Researcher: The target is a NERD domain-containing protein: MFKKILSLFKSQPELANQITASASSLPSTAPIPTRMVRSRRKTKSDGDWTRQPEEPTTAQQLHGLPGEYKVLNDLLVANTKSRSGYSSIDHVVIGPRGIFVIETRNLTTGEIRGGRREANWTVSSSRIKMYNPLMQHRGHVEAIQAHLGDYKRVRLVSIVTFTNRCRISVDPAVRYVNSDELIIYDHELVETILRKTERLETEVPETLYKEQDIQAIYNLLAAVNSTDPQIRAEHMEKAKGIK

The starting design is a 69-residue minibinder: MISGFILTDEQMEEYLENAEDVGDVFILQDADLWIVVDEEEFDEVIEETGGNIDDALSELVRRVRRRQR

Computed backbone of the complex, before any changes:
């Protein structure tokens, strides 16, 4: 078991040393090796741990939206509040009642717990904490809002998705469409967008904007999306700490 | 004590499956990377970056890579 763990982290010697030290100091606390045997029976050799070949990506799922919705994927937009100068956004969906700004998370195990107003959430254990992904995503939503010009009053809905391989046990207040900030499973994405749109229709009975407004917002955001491969590569390198 | 490293999604899955052996840590994701740091370092960096979590994440990744040389 430890050989498999250490080989997985061979490019990070500090982790390998820490695991070895923990194992040597754990005789009083650890039945460690048996946990790793479970992953072996399900291992795929192709290296794609996050989804099965037949499962649609969130981008593919968004193709199922009615034709009045417009979708932008994999955006990189200028953000003067960021040291990098940019924000990366997985999806933006422009609908008849609002704009959905969507981030996906690839956590494939564990149980996520946290409250809407808590900055620190937990993953399976009180000893493993994660920054509230909705709070993290607010910067991305603000970056989109900053580019909306005359449409700055359009309702913005924040969505963070997780795979159905983990368990979402967060505050119910952010699980349902009465909220403008939502934590959902990735397979719930299209249904959530449609239900939130219906909710917004009951809150504002007349249409806020028409098909021509949806197209105008789409064109506006598409125009500010940085498509230069060198800029995108530089942004990715900075985010990964290479430069 | 098991902190200060950068993981892919696959490595994060393996890390969490062995979670009973890890100490008090903070995990963060940006793009396709996970970073694992202790809370004290996270608190220091988030304050230094003015509360901007994406800037904090980028700085934490840079610090971890620098320590690996």
């Amino acid at each position: 078991m430890f050989k498999k763990i250490l080989s997985l982290f061979k490019s990070q010697p500090e982790l390998a040393n820490q695991i070895t030290a923990s194992a040597s100091s754990l005789p009083s606390t650890a039945p460690i090796p048996t946990r790793m045997v479970r992953s072996r029976r399900k291992t795929k050799s192709d290296g794609d741990w996050t989804r099965q070949p037949e499962e649609p990506t969130t981008a593919q799922q968004l193709h199922g939206l009615p034709g009045e919705y417009k979708v932008l994927n994999d955006l990189l937009v200028a953000n003067t509040k960021s040291r990098s100068g940019y924000s990366s956004i997985d999806h933006v969906v422009i609908g008849p009642r609002g704009i959905f700004v969507i981030e996906t998370r690839n956590l494939t195990t564990g149980e996520i717990r946290g409250g809407r107003r808590e900055a620190n959430w937990t993953v399976s254990s009180s000893r493993i904490k994660m920054y509230n992904p909705l709070m993290q995503h607010r910067g991305h939503v603000e970056a989109i809002q900053a580019h909306l010009g005359d449409y700055k009053r359009v309702r913005l809905v924040s969505i963070v998705t997780f795979t159905n391989r983990c368990r979402i046990s967060v505050d119910p207040a952010v699980r349902y469409v009465n909220s403008d900030e939502l934590i959902i499973y990735d397979h719930e994405l299209v249904e959530t967008i449609l239900r939130k749109t219906e909710r917004l229709e009951t809150e504002v009975p007349e249409t806020l904007y028409k098909e021509q407004d949806i197209q105008a917002i789409y064109n506006l955001l598409a125009a500010v999306n940085s498509t230069d491969p060198q800029i995108r590569a530089e942004h990715m390198e900075k985010a990964k700490g290479i430069k | 004590m098991i902190s200060g490293f950068i993981l892919t999604d696959e490595q994060m899955e393996e890390y969490l499956e062995n979670a009973e052996d890890v100490g008090d840590v903070f995990i963060l994701q940006d793009a396709d990377l996970w970073i694992v740091v202790d809370e004290e370092e996270f608190d220091e960096v988030i304050e230094e970056t003015g509360g901007n979590i994406d800037d904090a994440l980028s700085e934490l990744v840079r610090r971890v890579r620098r320590r690996q040389r």

Where does it sit?

Modeller: Every structure and binding effect here is computed, with no assay behind it. The binder's second strand pairs with the target's backbone at R127 and K129, while binder L16 and I27 rest against target V123 and I128. Its first helix lies by target N106 to T109, and its third meets target R83, Q136, H140 and K240.

Researcher: Does E14→L, in the binder's first helix, help or hurt binding?

Modeller: Neither, as predicted. The glutamate only grazes target L8, and in the shifted pose leucine finds no lasting partner for its hydrophobic side chain. The swap is set aside.

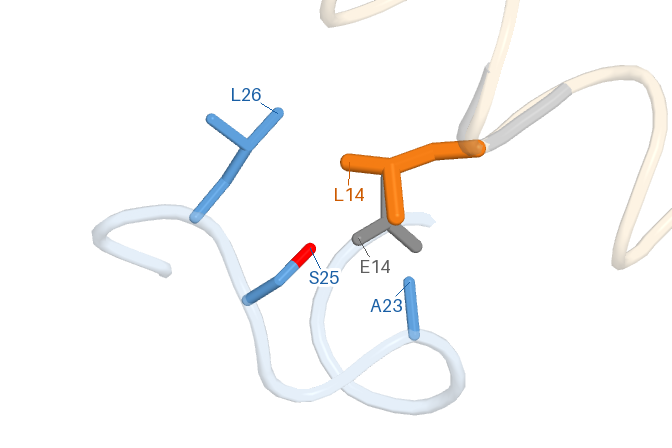
E14→L near target A23, S25 and L26, with the old binder overlaid on the new pose, the old side chain gray, the new one orange and target residues blue. In every panel, a dashed line is a polar contact in that particular model; a bond that most other predictions lack is treated as absent in the text.

Researcher: With I2→T/E48→Q, would the complex be more or less stable?

Modeller: About equally stable in the model. Binder loop residue 2 loses faint contact with target L15 and Q18. Residue 48, in the second helix, still hydrogen-bonds to target R83 through its backbone, which needs no particular side chain.

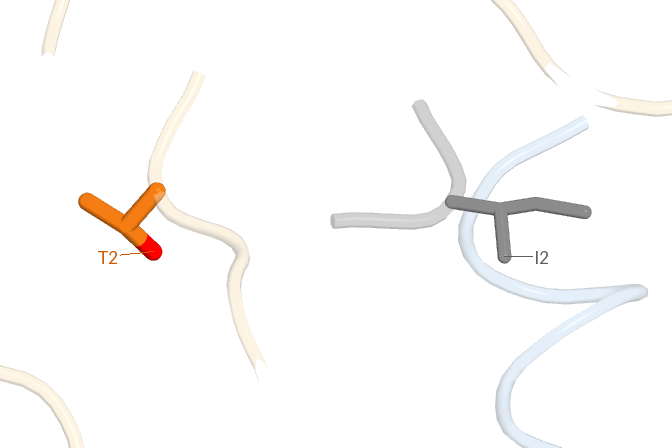
I2→T, with the old binder overlaid on the new pose and no target residue near enough to draw.

Researcher: Would you keep the I27→E mutant or drop it?

Modeller: Drop it; predicted binding suffers badly. This second-strand isoleucine nestles against target V123, I128 and M130 and pairs its backbone with target K129. The mutant cannot be placed reliably, probably because burying a charge in that hydrophobic patch is costly.

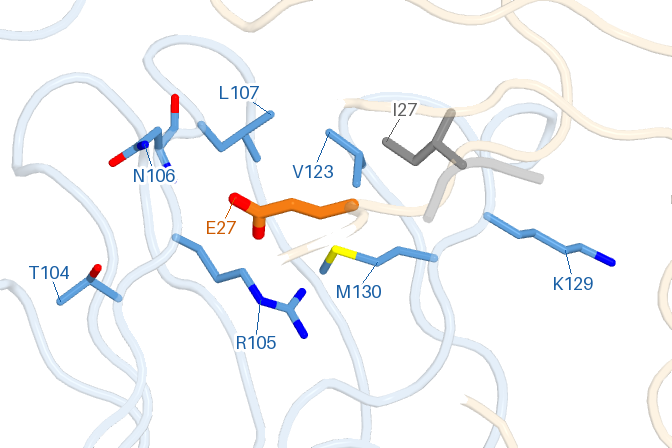
I27→E overlaid on the earlier pose, among target L107, V123, K129 and M130.

Researcher: Is N18→E/D55→A favourable for binding?

Modeller: No, it is predicted to be unfavourable. E18, in the first helix, gains contact with target I5. In the third helix, alanine still touches target R83 but loses aspartate's hydrogen bond to that backbone and its contact with target S82. Binder E48 and T49 also let go of R83, and D32 loses its salt bridge to target K240. Loosening this polar network may be the cost, though neither swap is isolated.

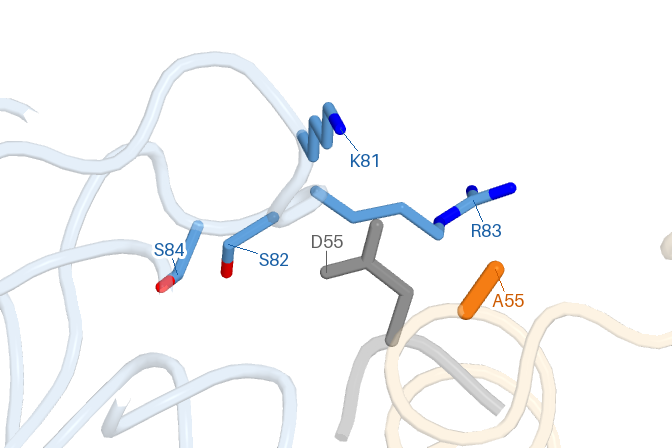
D55→A beside target K81, S82, R83 and S84.

Researcher: Does F5→L/F26→D make it bind better?

Modeller: No, it is expected to bind worse. First-strand residue 5 moves from target L15 to Q18 and I19. On the second strand, F26 lies against target N120 and K129, which aspartate scarcely reaches. Losing the ring's broad surface is a plausible cause, but the swaps come together.

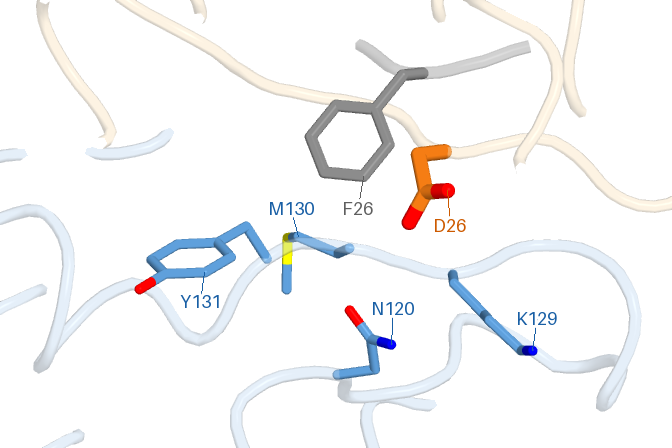
F26→D beside target N120, K129, M130 and Y131.

Researcher: Does L57→Q help or hurt?

Modeller: It helps, by prediction, and gives the best design so far. Leucine in the third helix merely brushes target Q136, whereas glutamine hydrogen-bonds to it, suggesting that an amide suits this polar spot. The pose also shifts: binder Q29 gains a bond to the backbone of target N106, while binder D9 and E13 lose theirs to target N106 and T108.

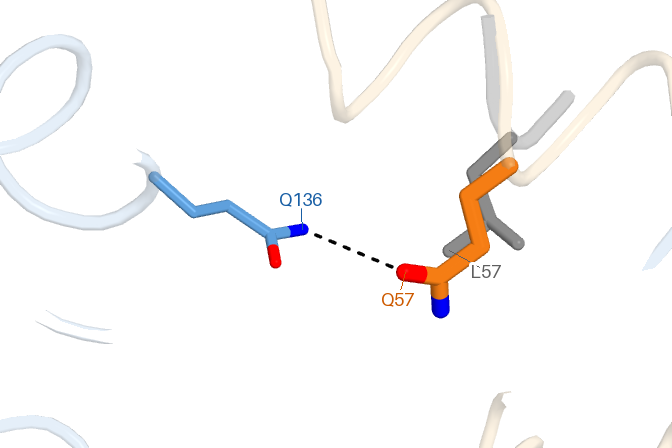
L57→Q beside target Q136.

Researcher: With S58→A added to that, is the complex more or less stable?

Modeller: Its computed stability is about the same, so serine stays. Alanine gives up a hydrogen bond from the third helix to the backbone of target A239 but still leans on that residue. The bond apparently adds little.

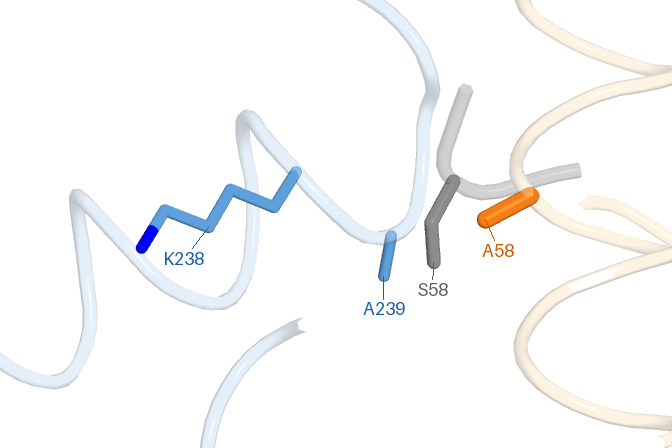
S58→A beside target K238 and A239.

Researcher: Would you keep or drop Y15→V?

Modeller: Keep it; modelled binding improves, and it joins Q57 in the best design so far. The first-helix tyrosine lies against target I128, while valine meets target F9 in a shifted pose. Binder F5 gains target F2, I5 and L6. The smaller side chain may let the target's hydrophobic N-terminal helix settle against the binder.

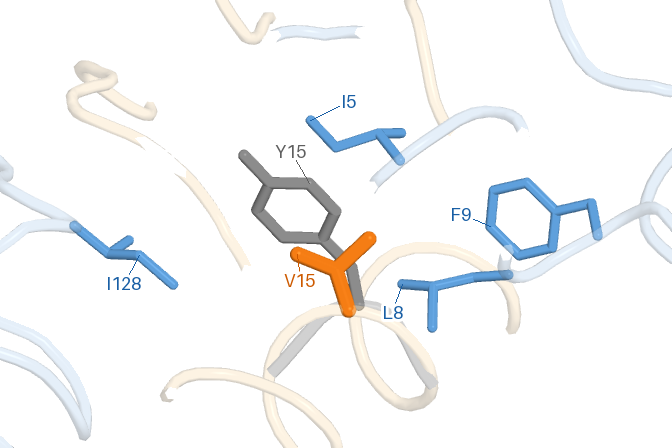
Y15→V near target I5, L8, F9 and I128, with the old binder overlaid on the new pose.

Researcher: Is F26→S a favourable change?

Modeller: No, the prediction is unfavourable. Phenylalanine covers target N120, K129 and M130, and serine keeps only a glancing contact with K129. This swap stands alone, so it supports the idea that the ring's packing matters.

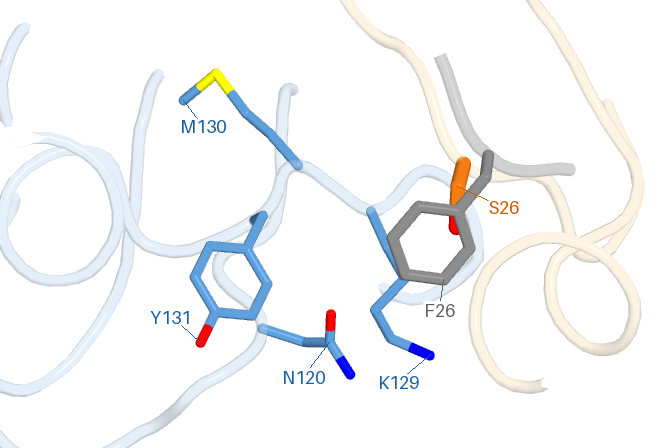
F26→S beside target N120, K129, M130 and Y131.

Researcher: Does V36→R improve binding?

Modeller: No, predicted binding falls. The third-strand valine lightly touches target F2 and I5. Arginine holds no lasting contact, and binder F5 loses target F2, I5 and L6 as the pose moves. A long, charged side chain probably disturbs this hydrophobic cluster.

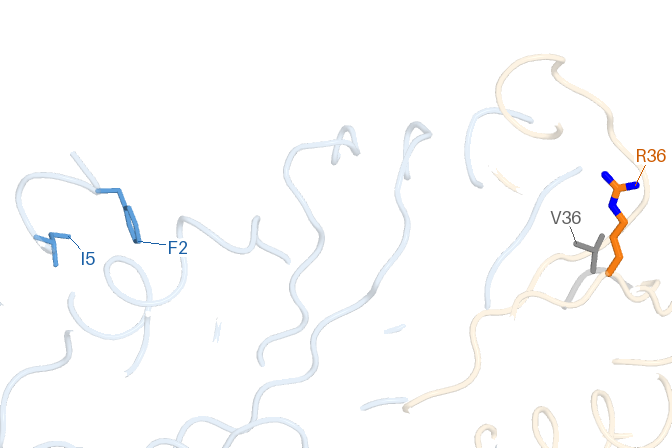
V36→R near target F2 and I5.

Researcher: Does D30→R/S58→D help or hurt?

Modeller: It helps in the model, and both swaps enter the best design so far. On the second strand, D30 skims target K240, whereas arginine rests on target A239, and neighbouring binder A31 gains K240. Residue 58 stays at the fringe, now near target S84, K238 and A239. In the shifted pose, binder I6 and Q11 gain hydrogen bonds to target Q18 and Q12. Neither swap can take the credit alone.

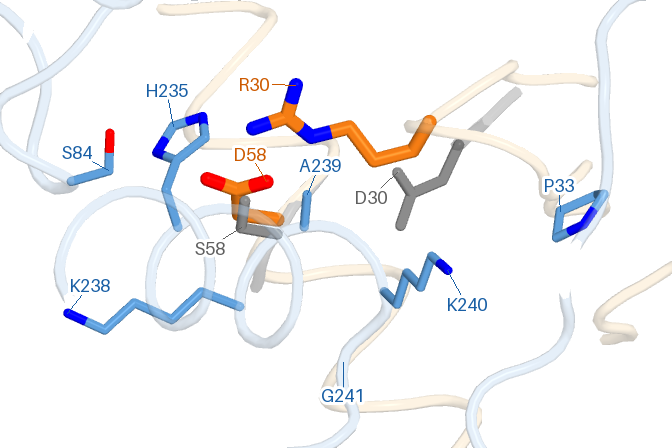
D30→R/S58→D near target S84, K238, A239 and K240.

Researcher: Would I2→W/Q68→N make the complex more or less stable?

Modeller: About equally stable, by prediction, so neither is carried forward. Binder residue 2 trades target I19 for M1 and F2, while the shorter amide at 68, in the third helix, loses its hydrogen bond to target Q18. The effects may cancel, or both may be small.

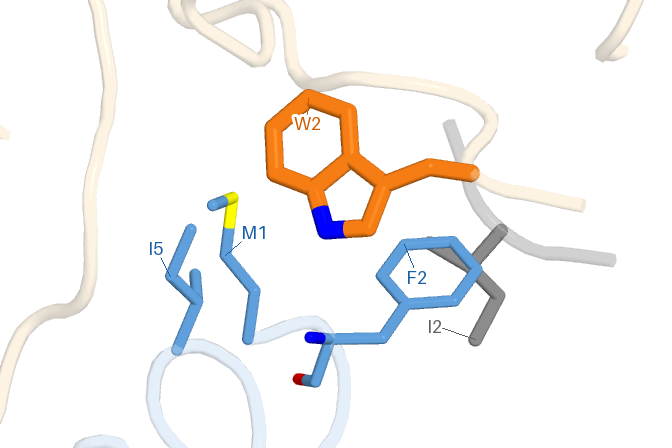
I2→W near target M1, F2 and I5, with the old binder overlaid on the new pose.

Researcher: Keep or drop the D38→P mutant?

Modeller: Either way; expected binding hardly shifts, and aspartate stays. This third-strand residue already touches target F2. Proline adds target M1, but the hydrogen bonds to target Q12 and Q18 disappear, perhaps offsetting that gain.

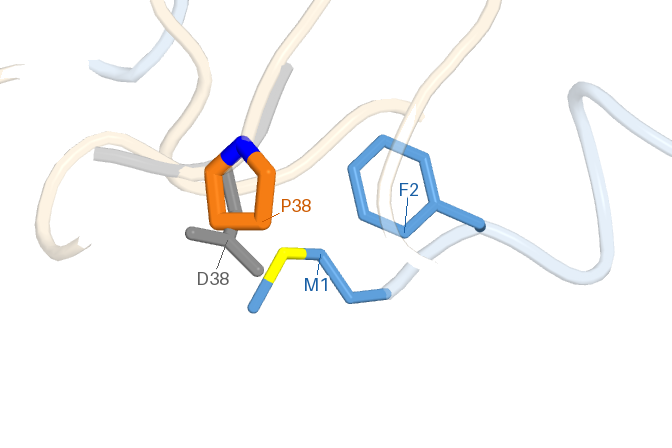
D38→P beside target M1 and F2.

Researcher: Is F5→Y favourable?

Modeller: It is predicted to be neutral, so phenylalanine stays. Binder F5 sits among target F2, I5, L6, L15 and I19. Tyrosine, in a shifted pose, lies against target L8 and F9 and hydrogen-bonds to the L8 backbone. Either ring seems able to find hydrophobic partners here.

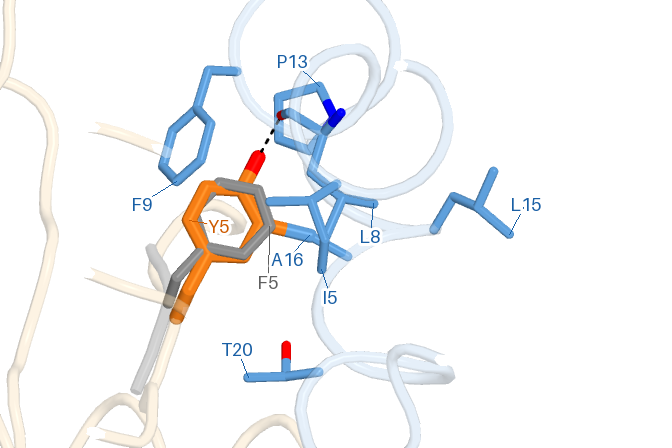
F5→Y among target I5, L8, F9 and L15.

Researcher: Does D38→L make it bind better?

Modeller: No, computed binding stays about the same, and the swap is set aside. Leucine touches target F2 just as aspartate does. Together with proline, this suggests a tolerant position where extra hydrophobicity buys little.

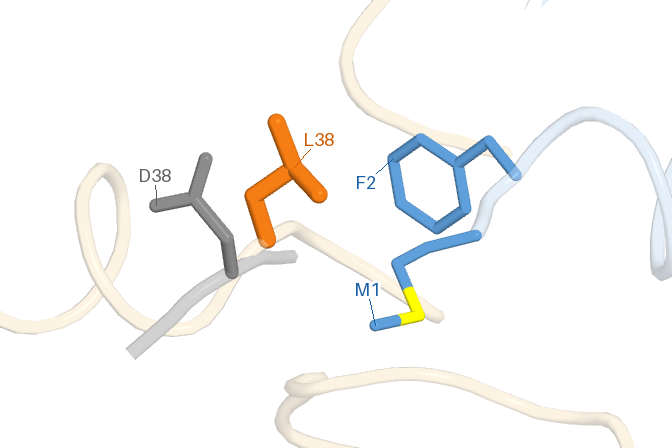
D38→L beside target M1 and F2.

Researcher: Does E13→R/F26→D help or hurt?

Modeller: It hurts predicted binding. Arginine in the first helix keeps contact with target T109 but forfeits glutamate's salt bridge to target R165. Aspartate at 26 hardly reaches target N120, K129 and M130. That salt bridge also vanishes in some neutral mutants, so the missing ring is the likelier cause, though charge repulsion could contribute.

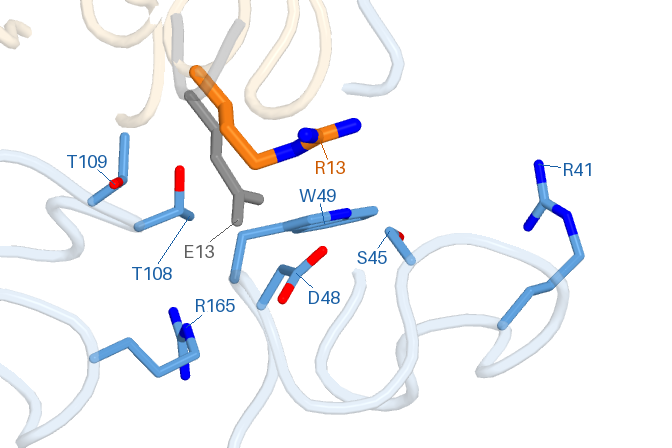
E13→R near target W49, T108, T109 and R165.

Researcher: Which design is best overall?

Modeller: The one carrying Y15→V/D30→R/L57→Q/S58→D, predicted to bind far better than the start: MISGFILTDEQMEEVLENAEDVGDVFILQRADLWIVVDEEEFDEVIEETGGNIDDAQDELVRRVRRRQR

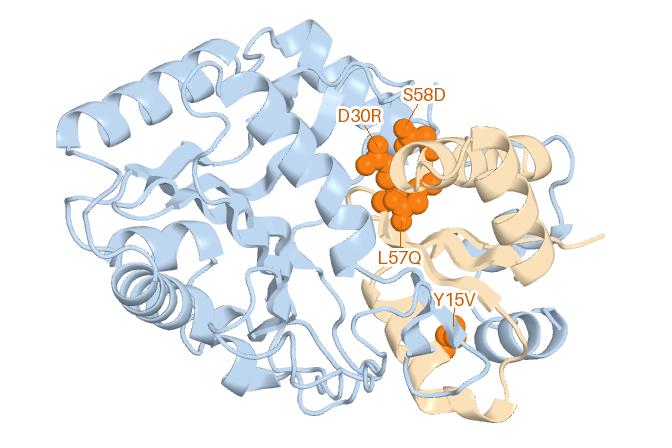
The final complex, with the target pale blue, the binder pale orange and side chains that differ from the start as orange spheres.

Researcher: What does this target want from a binder?

Modeller: The predictions favour a strand paired with target R127 and K129, with hydrophobic I27 facing target V123 and I128, and aromatic F26 covering target N120, K129 and M130. Toward the target's N-terminal helix, they favour small hydrophobic side chains at binder positions 15 and 36, and accept phenylalanine or tyrosine at 5.

On the polar side, they favour glutamine at binder 57 for target Q136, the binder's R30 and D58 together near target A239, and probably aspartate at 55 for the target's R83 loop. Binder positions 2, 14, 38, 48 and 68 appear tolerant of the swaps tried. The predictions argue against a charge at 27 or 36, and against a small polar residue at 26.